Biochemist: The ribonuclease P protein component from Hyphomicrobiales is rich in arginine and lysine. How does a small binder recognise one patch of such a positive surface, where charges must be paired or left in water while the nonpolar groups between them get covered?

The target sequence is MKTLKKRSEFLAVAKGVRAARRAFVLQSKCDPDSTCEPRVGYTVTKRTGNSPERNRIRRRLRAAIAAVGADAARPGCDYVLVGRRAALDISFSELKKDLAAGFKRVHNGPDTPKTPGHAARGSRQPATTAGRNAVGPDPR

The starting binder, a 64-residue minibinder, is MDAEMFEEFLDYLYDRFERRYKRYLRENGLDEDDYGNPLQSHLWAEENYPEIFERVERRFERMQ

Backbone model:
């Protein structure tokens, strides 16, 4: 899977949808008009661990992306994984399950699950988006 | 700025803004699990404290 190369690409994704999991935070931003291959960036800062620990977290996250990403990632989408310390100790099977769940979460459209359609989503004053089918076929 | 240097910058920046950012999240009822990461604090700091942000960024660049 291709990787993000520069600051502007990471920050663009940071403005997108987020899914916080035990071992990472997954973020995504999709261009519905793009058919480009998906890309992923990794961030594991010094607060997360010492140098060997951060390298282990990066390796485990990259391996999980290699195992799950081809089926889960979508064309026209960029992703960022922010490593968390639990990625050191979580089993690899659990890491893969969480990553697959994270992809499902960020692909279910804007973050609506915490605010049933009564929040002012978009510019709707009446906030009538009560129901929602989170299984949208694609991000467009 | 390439991805490796950006990661170092994120850590440096968060050291400078962490207290302000955590206070902001608390005062605005924002979920720390969703917003308590260095990418979100970067976006917030640049938007809300652009002059301080620029000084911190220049200081980081001088150290490289």
């Amino acid at each position: 899977m291709k990787t993000l190369k520069k600051r502007s690409e990471f920050l663009a994704v940071a403005k997108g949808v987020r899914a916080a999991r035990r071992a990472f935070v997954l973020q995504s931003k999709c261009d519905p008009d793009s058919t480009c291959e998906p890309r992923v960036g990794y961030t594991v800062t010094k607060r997360t661990g010492n140098s060997p620990e951060r390298n282990r977290i990066r390796r485990r996250l990259r391996a999980a992306i290699a195992a799950v990403g081809a089926d889960a990632a979508r064309p026209g989408c960029d992703y960022v994984l922010v490593g968390r310390r639990a990625a050191l100790d979580i089993s690899f099977s659990e890491l893969k399950k969480d990553l697959a769940a994270g992809f499902k979460r960020v692909h279910n459209g804007p973050d609506t699950p915490k605010t049933p359609g009564h929040a002012a989503r978009g510019s709707r004053q009446p906030a009538t988006t009560a129901g929602r089918n989170a299984v949208g076929p694609d991000p467009r | 700025m390439d991805a490796e240097m950006f990661e170092e910058f994120l850590d440096y920046l968060y050291d400078r803004f962490e207290r302000r950012y955590k206070r902001y999240l608390r005062e605005n009822g924002l979920d720390e699990d969703d917003y308590g990461n260095p990418l979100q604090s970067h976006l917030w700091a640049e938007e809300n404290y652009p002059e301080i942000f620029e000084r911190v960024e220049r200081r980081f660049e001088r150290m490289q």

Structural biologist: The structures and outcomes here are all computed, and only experiments could confirm them. Each mutant alters the binder and is compared with the incumbent, the best design so far.

Biochemist: Would it bind better or worse after D34E?

Structural biologist: Better, by prediction. In a binder loop, Asp34 hydrogen-bonds through its backbone to target Arg18. Glu34 lies against that arginine and forms a salt bridge, plausibly thanks to its longer reach. The binder shifts and its Leu39 leaves target Ala14, but this mutant becomes the incumbent.

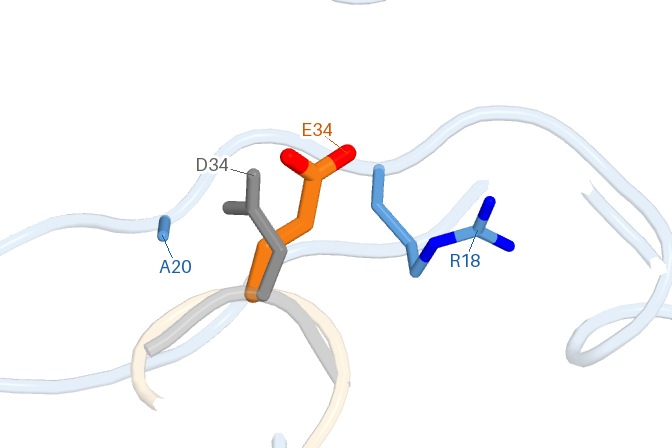
D34E near target Arg18 and Ala20, with the old binder overlaid on the new pose, the old side chain gray, the new orange and target residues blue. Each close-up shows one of several predicted models, with close polar atoms joined by dashes; the description keeps to bonds found in a majority of the models.

Biochemist: Is E32R expected to enhance or reduce affinity?

Structural biologist: Expected to reduce it sharply. Loop residue Glu32 has no lasting contact with the target, yet the mutant cannot be placed reliably. Added positive charge may be unwelcome in this version of the loop, but the contacts don't explain it.

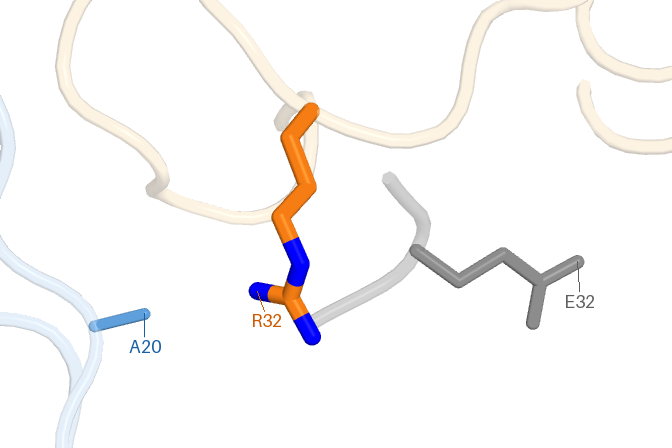
E32R overlaid on the earlier pose, near target Ala20.

Biochemist: Tell me whether D11S, Y14I and E54R together improve affinity.

Structural biologist: No, predicted affinity drops steeply. In the binder's first helix, Ser11 keeps the hydrogen bond to the backbone of target Lys46 but loses Asp11's packing against that residue. Ile14 meets target Thr43, Thr45 and Val82, whereas Tyr14 rests on Arg47. Position 54 stays clear of the target. The binder sits differently, and no single mutation can be blamed.

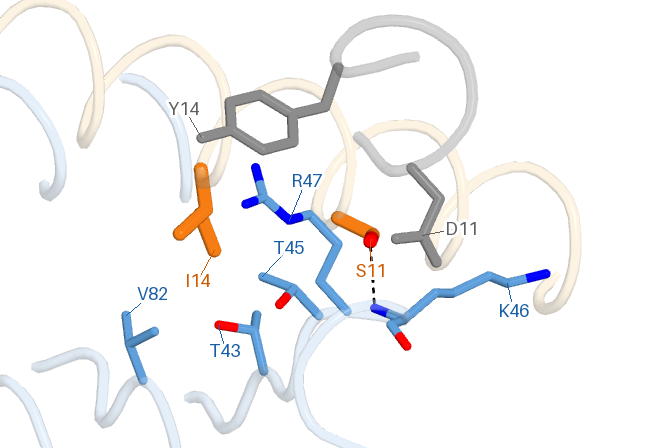
D11S and Y14I with target Thr43, Thr45, Lys46, Arg47 and Val82.

Biochemist: Can F6L, D11S and E32R be regarded as beneficial?

Structural biologist: No, they are modelled as highly detrimental, with no dependable arrangement of the complex. The incumbent's Phe6, in the first helix, covers target Arg7, Phe10 and Leu11, and leucine may fill that space poorly. However, E32R alone is already damaging in this background.

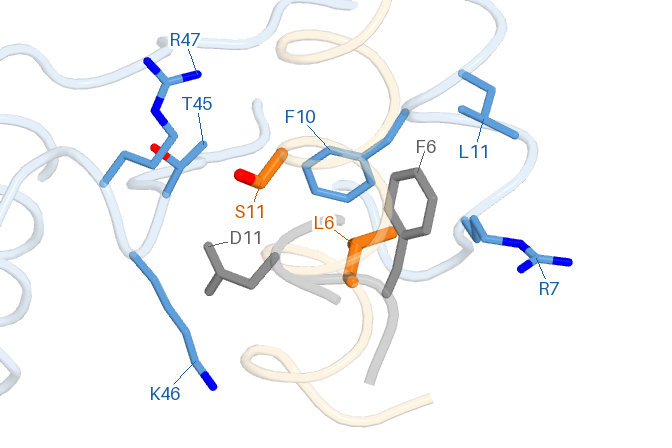
F6L and D11S with target Arg7, Phe10, Leu11, Thr45, Lys46 and Arg47.

Biochemist: Does the D11N, D33T, E47K mutant retain, exceed or fall short of the incumbent's binding?

Structural biologist: It is predicted to fall short. Asn11 preserves Asp11's contacts, but Thr33 only grazes the target where Asp33 forms a salt bridge with its Arg84. Binder position 47 makes no lasting contact. The binder shifts, bringing its Leu39 onto target Phe10 and Ala14. All three mutations make it less negative, which might matter against so basic a partner.

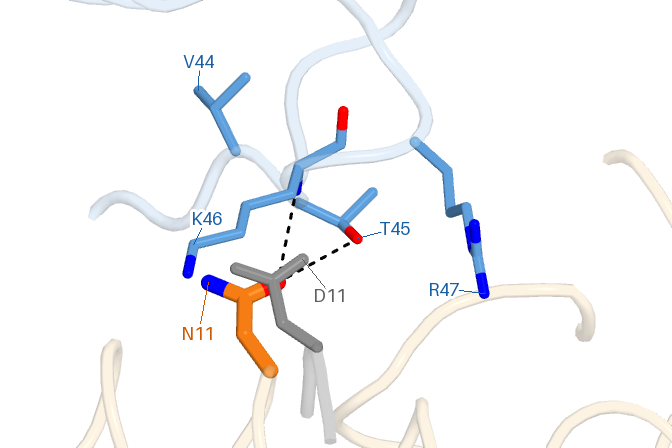
D11N with target Val44, Thr45, Lys46 and Arg47.

Biochemist: How would you categorise E47K alone?

Structural biologist: Affinity-neutral, as computed. Neither side chain at this second-helix position holds on to the target, though the binder moves. That points to the other two mutations, or the combination, for the previous loss. The incumbent stays.

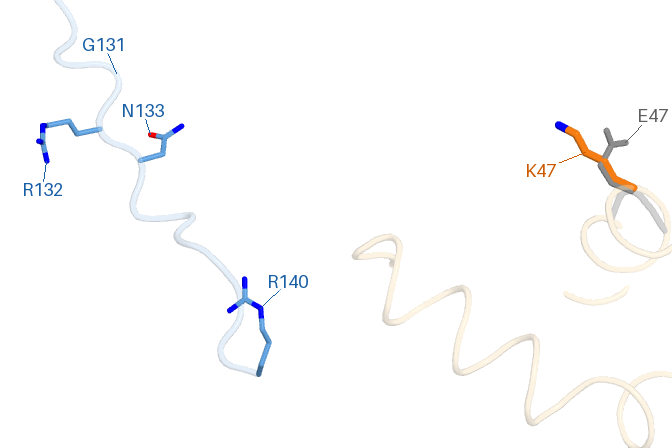
E47K with target Gly131, Arg132, Asn133 and Arg140.

Biochemist: Better or worse after Y24N, Q40D and L43E?

Structural biologist: Much worse, the prediction says, and no clear binding mode emerges. Binder Tyr24 is outside the interface, but in the second helix Gln40 hydrogen-bonds to target Gln27 and the Ala14 backbone, while Leu43 rests on Ala14 and Lys15. Aspartate may be too short for the first job and glutamate too polar for the second.

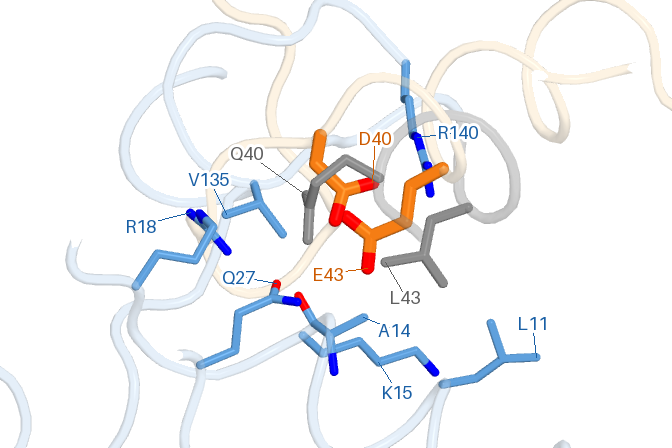
Q40D and L43E overlaid on the earlier pose, near target Ala14, Lys15, Arg18 and Gln27.

Biochemist: Should F6N, F9Y and Q40N enhance or reduce affinity?

Structural biologist: They are expected to reduce it greatly, leaving the binder's placement uncertain. Asn6 gives up the ring that covers target Phe10 and Leu11, and Asn40 keeps an amide but shortens its reach. Binder Phe9 only brushes target Arg7. I suspect the first two changes, though neither is isolated.

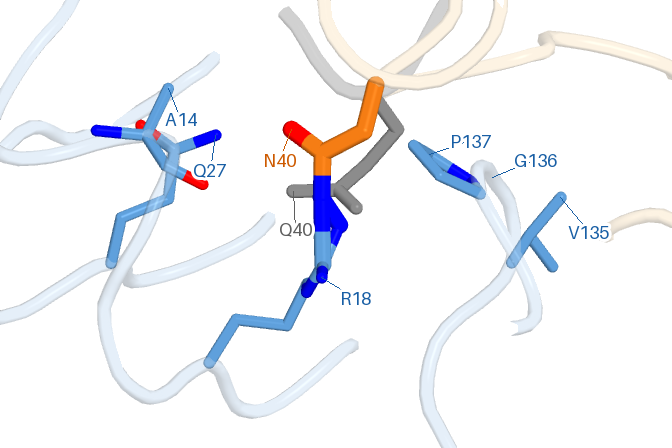
Q40N with target Ala14, Arg18 and Gln27.

Biochemist: Does affinity improve with L43G, E47Q and F53W?

Structural biologist: No, computed affinity plunges, and the complex is poorly defined. Glycine removes the side chain lying on target Ala14 and Lys15, and may loosen the binder's second helix. Position 47 tolerates lysine, so seems a less likely cause. Phe53, in the third helix, just skims target Arg7, but tryptophan could crowd its neighbours.

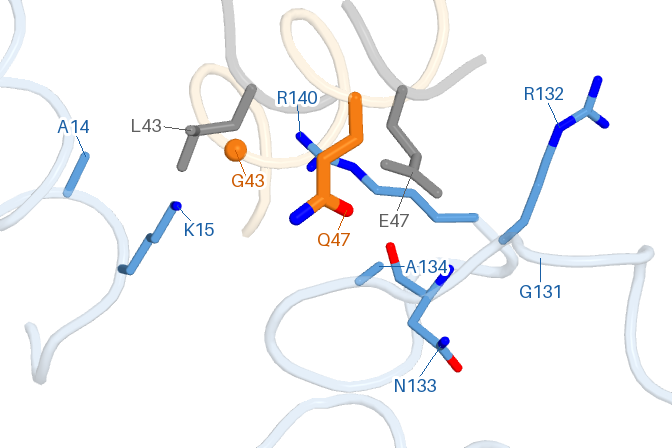
L43G and E47Q overlaid on the earlier pose, near target Ala14, Lys15, Arg132 and Arg140.

Biochemist: Are Y14I, I52E and E61L beneficial for engaging the target?

Structural biologist: Yes, they are predicted to be, and all three enter the new incumbent. Ile14 keeps Tyr14's contact with target Arg47 and adds Thr45, whose methyl group suits an aliphatic partner. Positions 52 and 61, in the third helix, stay off the target. As the binder shifts, its Pro38 reaches target Val82 and Leu39 regains Ala14, while His42 loses a hydrogen bond to Arg7. Ile14 is a tempting explanation, but it also appears in the poor D11S, Y14I, E54R mutant.

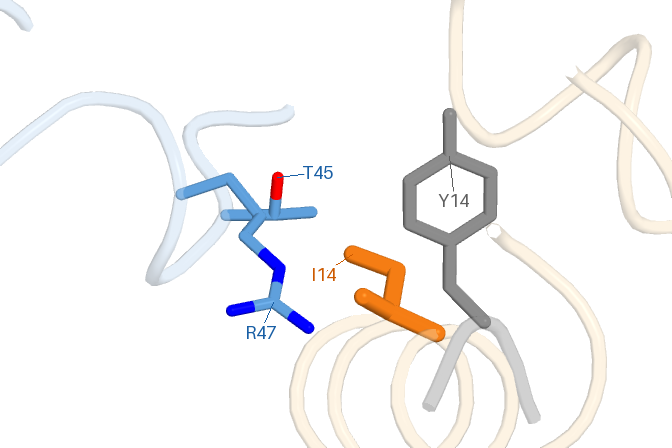
Y14I with target Thr45 and Arg47.

Biochemist: Where does the E8R, D33P, R59E mutant stand against that incumbent?

Structural biologist: It retains about the same predicted binding and is not adopted. Pro33 gives up the salt bridge to target Arg84, only glancing against it, Ala20 and Val25. Positions 8 and 59 make no lasting contact. Binder Leu10 gains target Thr45 and Ile14 gains Lys46, so the bridge is either dispensable or compensated.

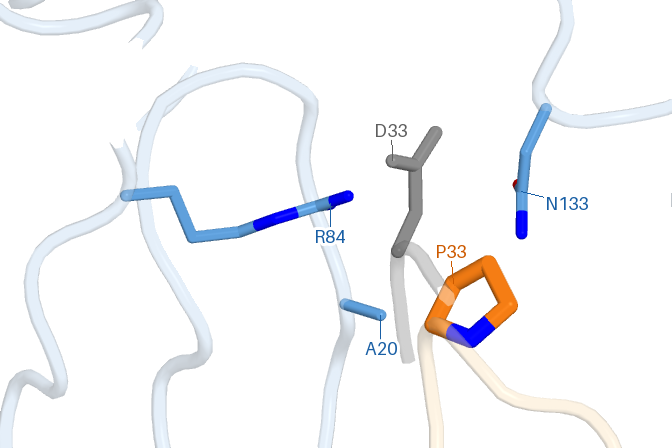
D33P with target Ala20, Arg84 and Asn133.

Biochemist: Which category does A3E belong in?

Structural biologist: Strongly affinity-reducing, by prediction. Binder Ala3, at the start of the first helix, nestles against target Lys5 and Phe10 and makes a backbone-to-backbone hydrogen bond with Lys5. Glu3 keeps only Phe10. Binder Met1 also loses its backbone bond to target Arg7, and Glu18 its packing on Arg47, though His42 bonds to Arg7 again. A small side chain probably lets the two backbones approach.

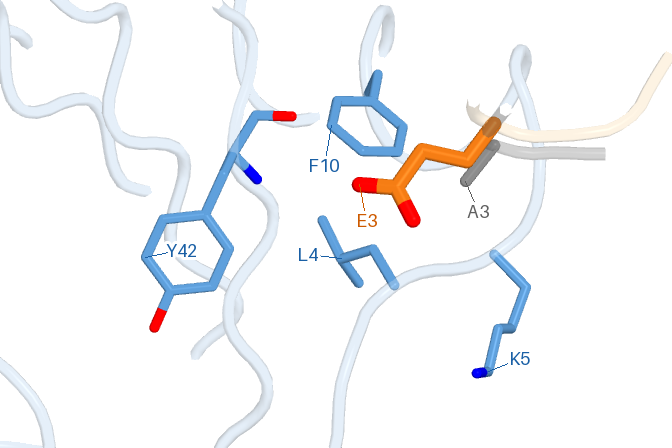
A3E with target Leu4, Lys5, Phe10 and Tyr42.

Biochemist: Would binding be better or worse after D15E?

Structural biologist: Neither, it is predicted to be similar. Asp15, in the binder's first helix, forms a salt bridge with target Lys46, while Glu15 finds no regular partner. That pairing seems to add little, perhaps because water competes for it. The incumbent stands.

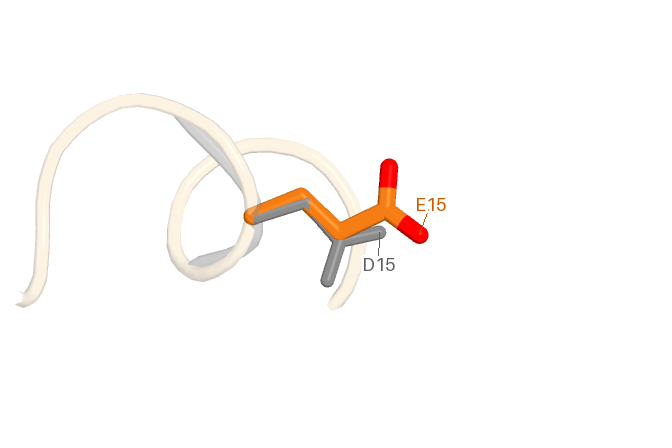
D15E with the old binder overlaid on the new pose and no target residue close enough to draw.

Biochemist: Do you expect E7D, D11K and L43F to enhance or reduce affinity?

Structural biologist: A large reduction is expected, with no convincing docked structure. Binder Glu7 lies along target Thr43 and Val44, hydrogen-bonds to the Val44 backbone and pairs with Arg58; aspartate may not span that distance. Lys11 puts positive charge beside target Lys46, and Phe43 may be too bulky where leucine meets target Leu11, Ala14 and Lys15. Any of these could contribute.

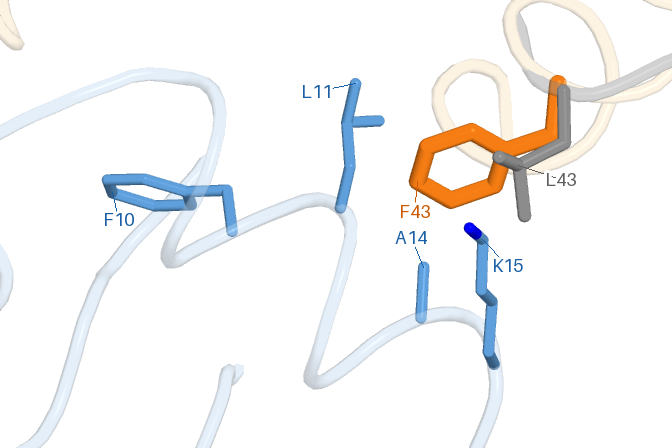
L43F overlaid on the earlier pose, with target Phe10, Leu11, Ala14 and Lys15.

Biochemist: Tell me whether E18I, D33H and L39I improve affinity.

Structural biologist: No, modelled affinity is steady, so they are set aside. Ile18 loses the salt bridge to target Arg47. His33 replaces the bridge to Arg84 with a hydrogen bond and touches Ala20. Ile39 keeps target Ala14 but loses Val80. In the shifted complex, binder His42 engages target Arg7, while Glu34's bridge to Arg18 and Gln40's packing on it disappear. The gains may offset the losses.

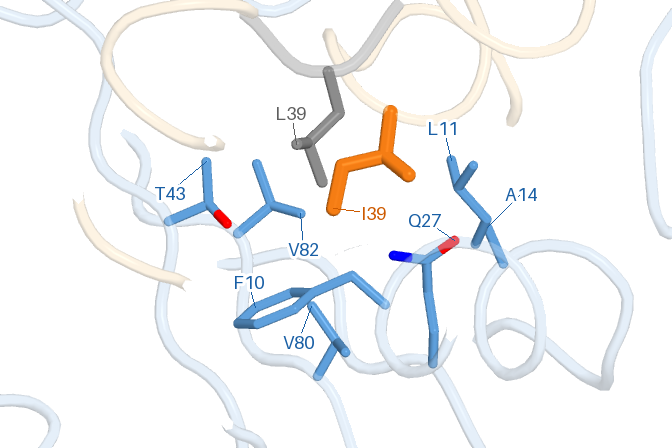
L39I with target Phe10, Leu11, Ala14, Val80 and Val82.

Biochemist: Can M1Y, F6W and E57Y be considered beneficial?

Structural biologist: No, they are predicted to be severely detrimental, and the binder finds no well-defined position. All three original residues contact target Arg7: Met1 and Phe6 lie against it, and Glu57, from the third helix, pairs with its charge. Larger rings may crowd that site, and Tyr57 cannot form the salt bridge.

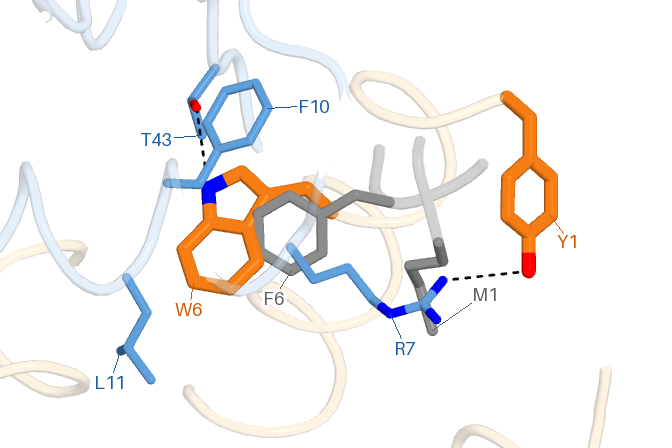
F6W and M1Y with target Arg7, Phe10, Leu11 and Thr43.

Biochemist: Does M1Y alone retain, exceed or fall short of the incumbent's binding?

Structural biologist: It falls far short in the prediction. Tyr1 keeps Met1's backbone bond and packing with target Arg7, and both it and binder His42 add hydrogen bonds to that arginine. The binder shifts and its Ala3 stops packing against target Lys5, but the contacts hardly explain so large a loss. The triple mutant therefore says little about Trp6 or Tyr57.

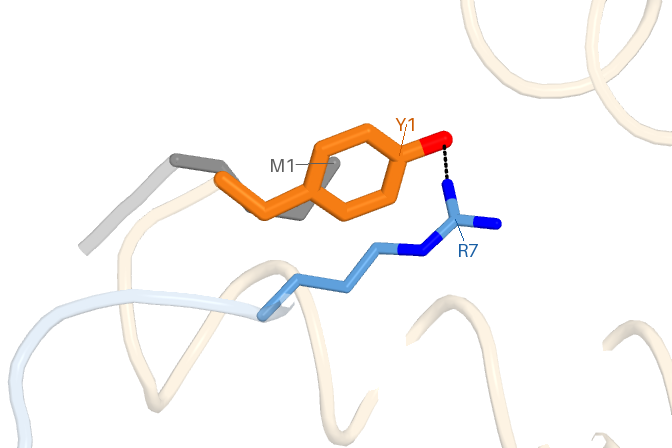
M1Y with target Arg7.

Biochemist: How do you categorise E32R, D33P and S41L together?

Structural biologist: Affinity-enhancing, as computed, and all three are kept. Pro33 trades the salt bridge for packing against target Ala20 and Arg84. Neither Arg32 nor Leu41, in the second helix, makes lasting contact. The binder shifts: its Glu34 gains target Ala20 but loses the bridge to Arg18, and Tyr35 no longer lies against Arg18. Proline may stiffen the loop, yet D33P also occurs in a neutral mutant, and E32R alone harms an earlier incumbent. Context evidently matters, and no one mutation earns the credit.

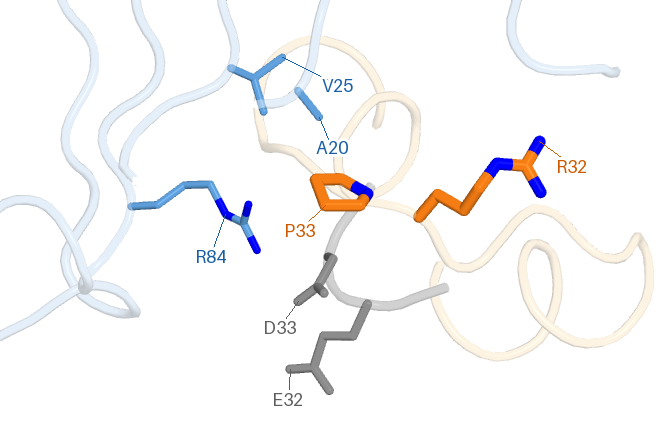
D33P and E32R with target Ala20, Val25 and Arg84.

Biochemist: Which design comes out best overall?

Structural biologist: That one, carrying Y14I, E32R, D33P, D34E, S41L, I52E and E61L. It is predicted to bind far better than the start, with a confidently modelled interface.

Its sequence is MDAEMFEEFLDYLIDRFERRYKRYLRENGLDRPEYGNPLQLHLWAEENYPEEFERVERRFLRMQ

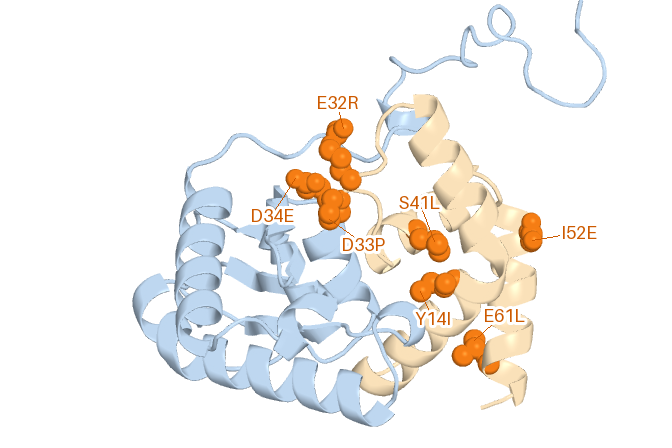
The final complex, with the target pale blue, the binder pale orange and side chains that differ from the start as orange spheres.

Biochemist: So what does this target want from a binder?

Structural biologist: The predictions favor a close fit at the binder's N-terminus, with Met1 and a small Ala3 bonding to the backbone of target Arg7 and Lys5. They favor nonpolar cover from Phe6 over target Phe10 and Leu11, Ile14 over Thr45, Pro38 and Leu39 over Val82 and Val80, and Leu43 over Leu11 and Ala14. The best design also keeps acidic Glu7 at target Arg58, Asp11 at Lys46 and Glu57 at Arg7, with Gln40's long amide reaching Ala14, Arg18 and Gln27. Its loop rests Pro33 and Glu34 against target Ala20, while salt bridges from positions 15, 18, 33 and 34 look negotiable.

The clearest things to avoid are glutamate at binder position 3 and tyrosine at 1, along with Arg32 introduced on its own. Replacing Phe6, shortening Glu7 or Gln40, and replacing Leu43 also look risky, though that evidence comes only from combined mutations. Overall, the predictions favor side chains sized to their site over simply adding hydrogen bonds or charge pairs.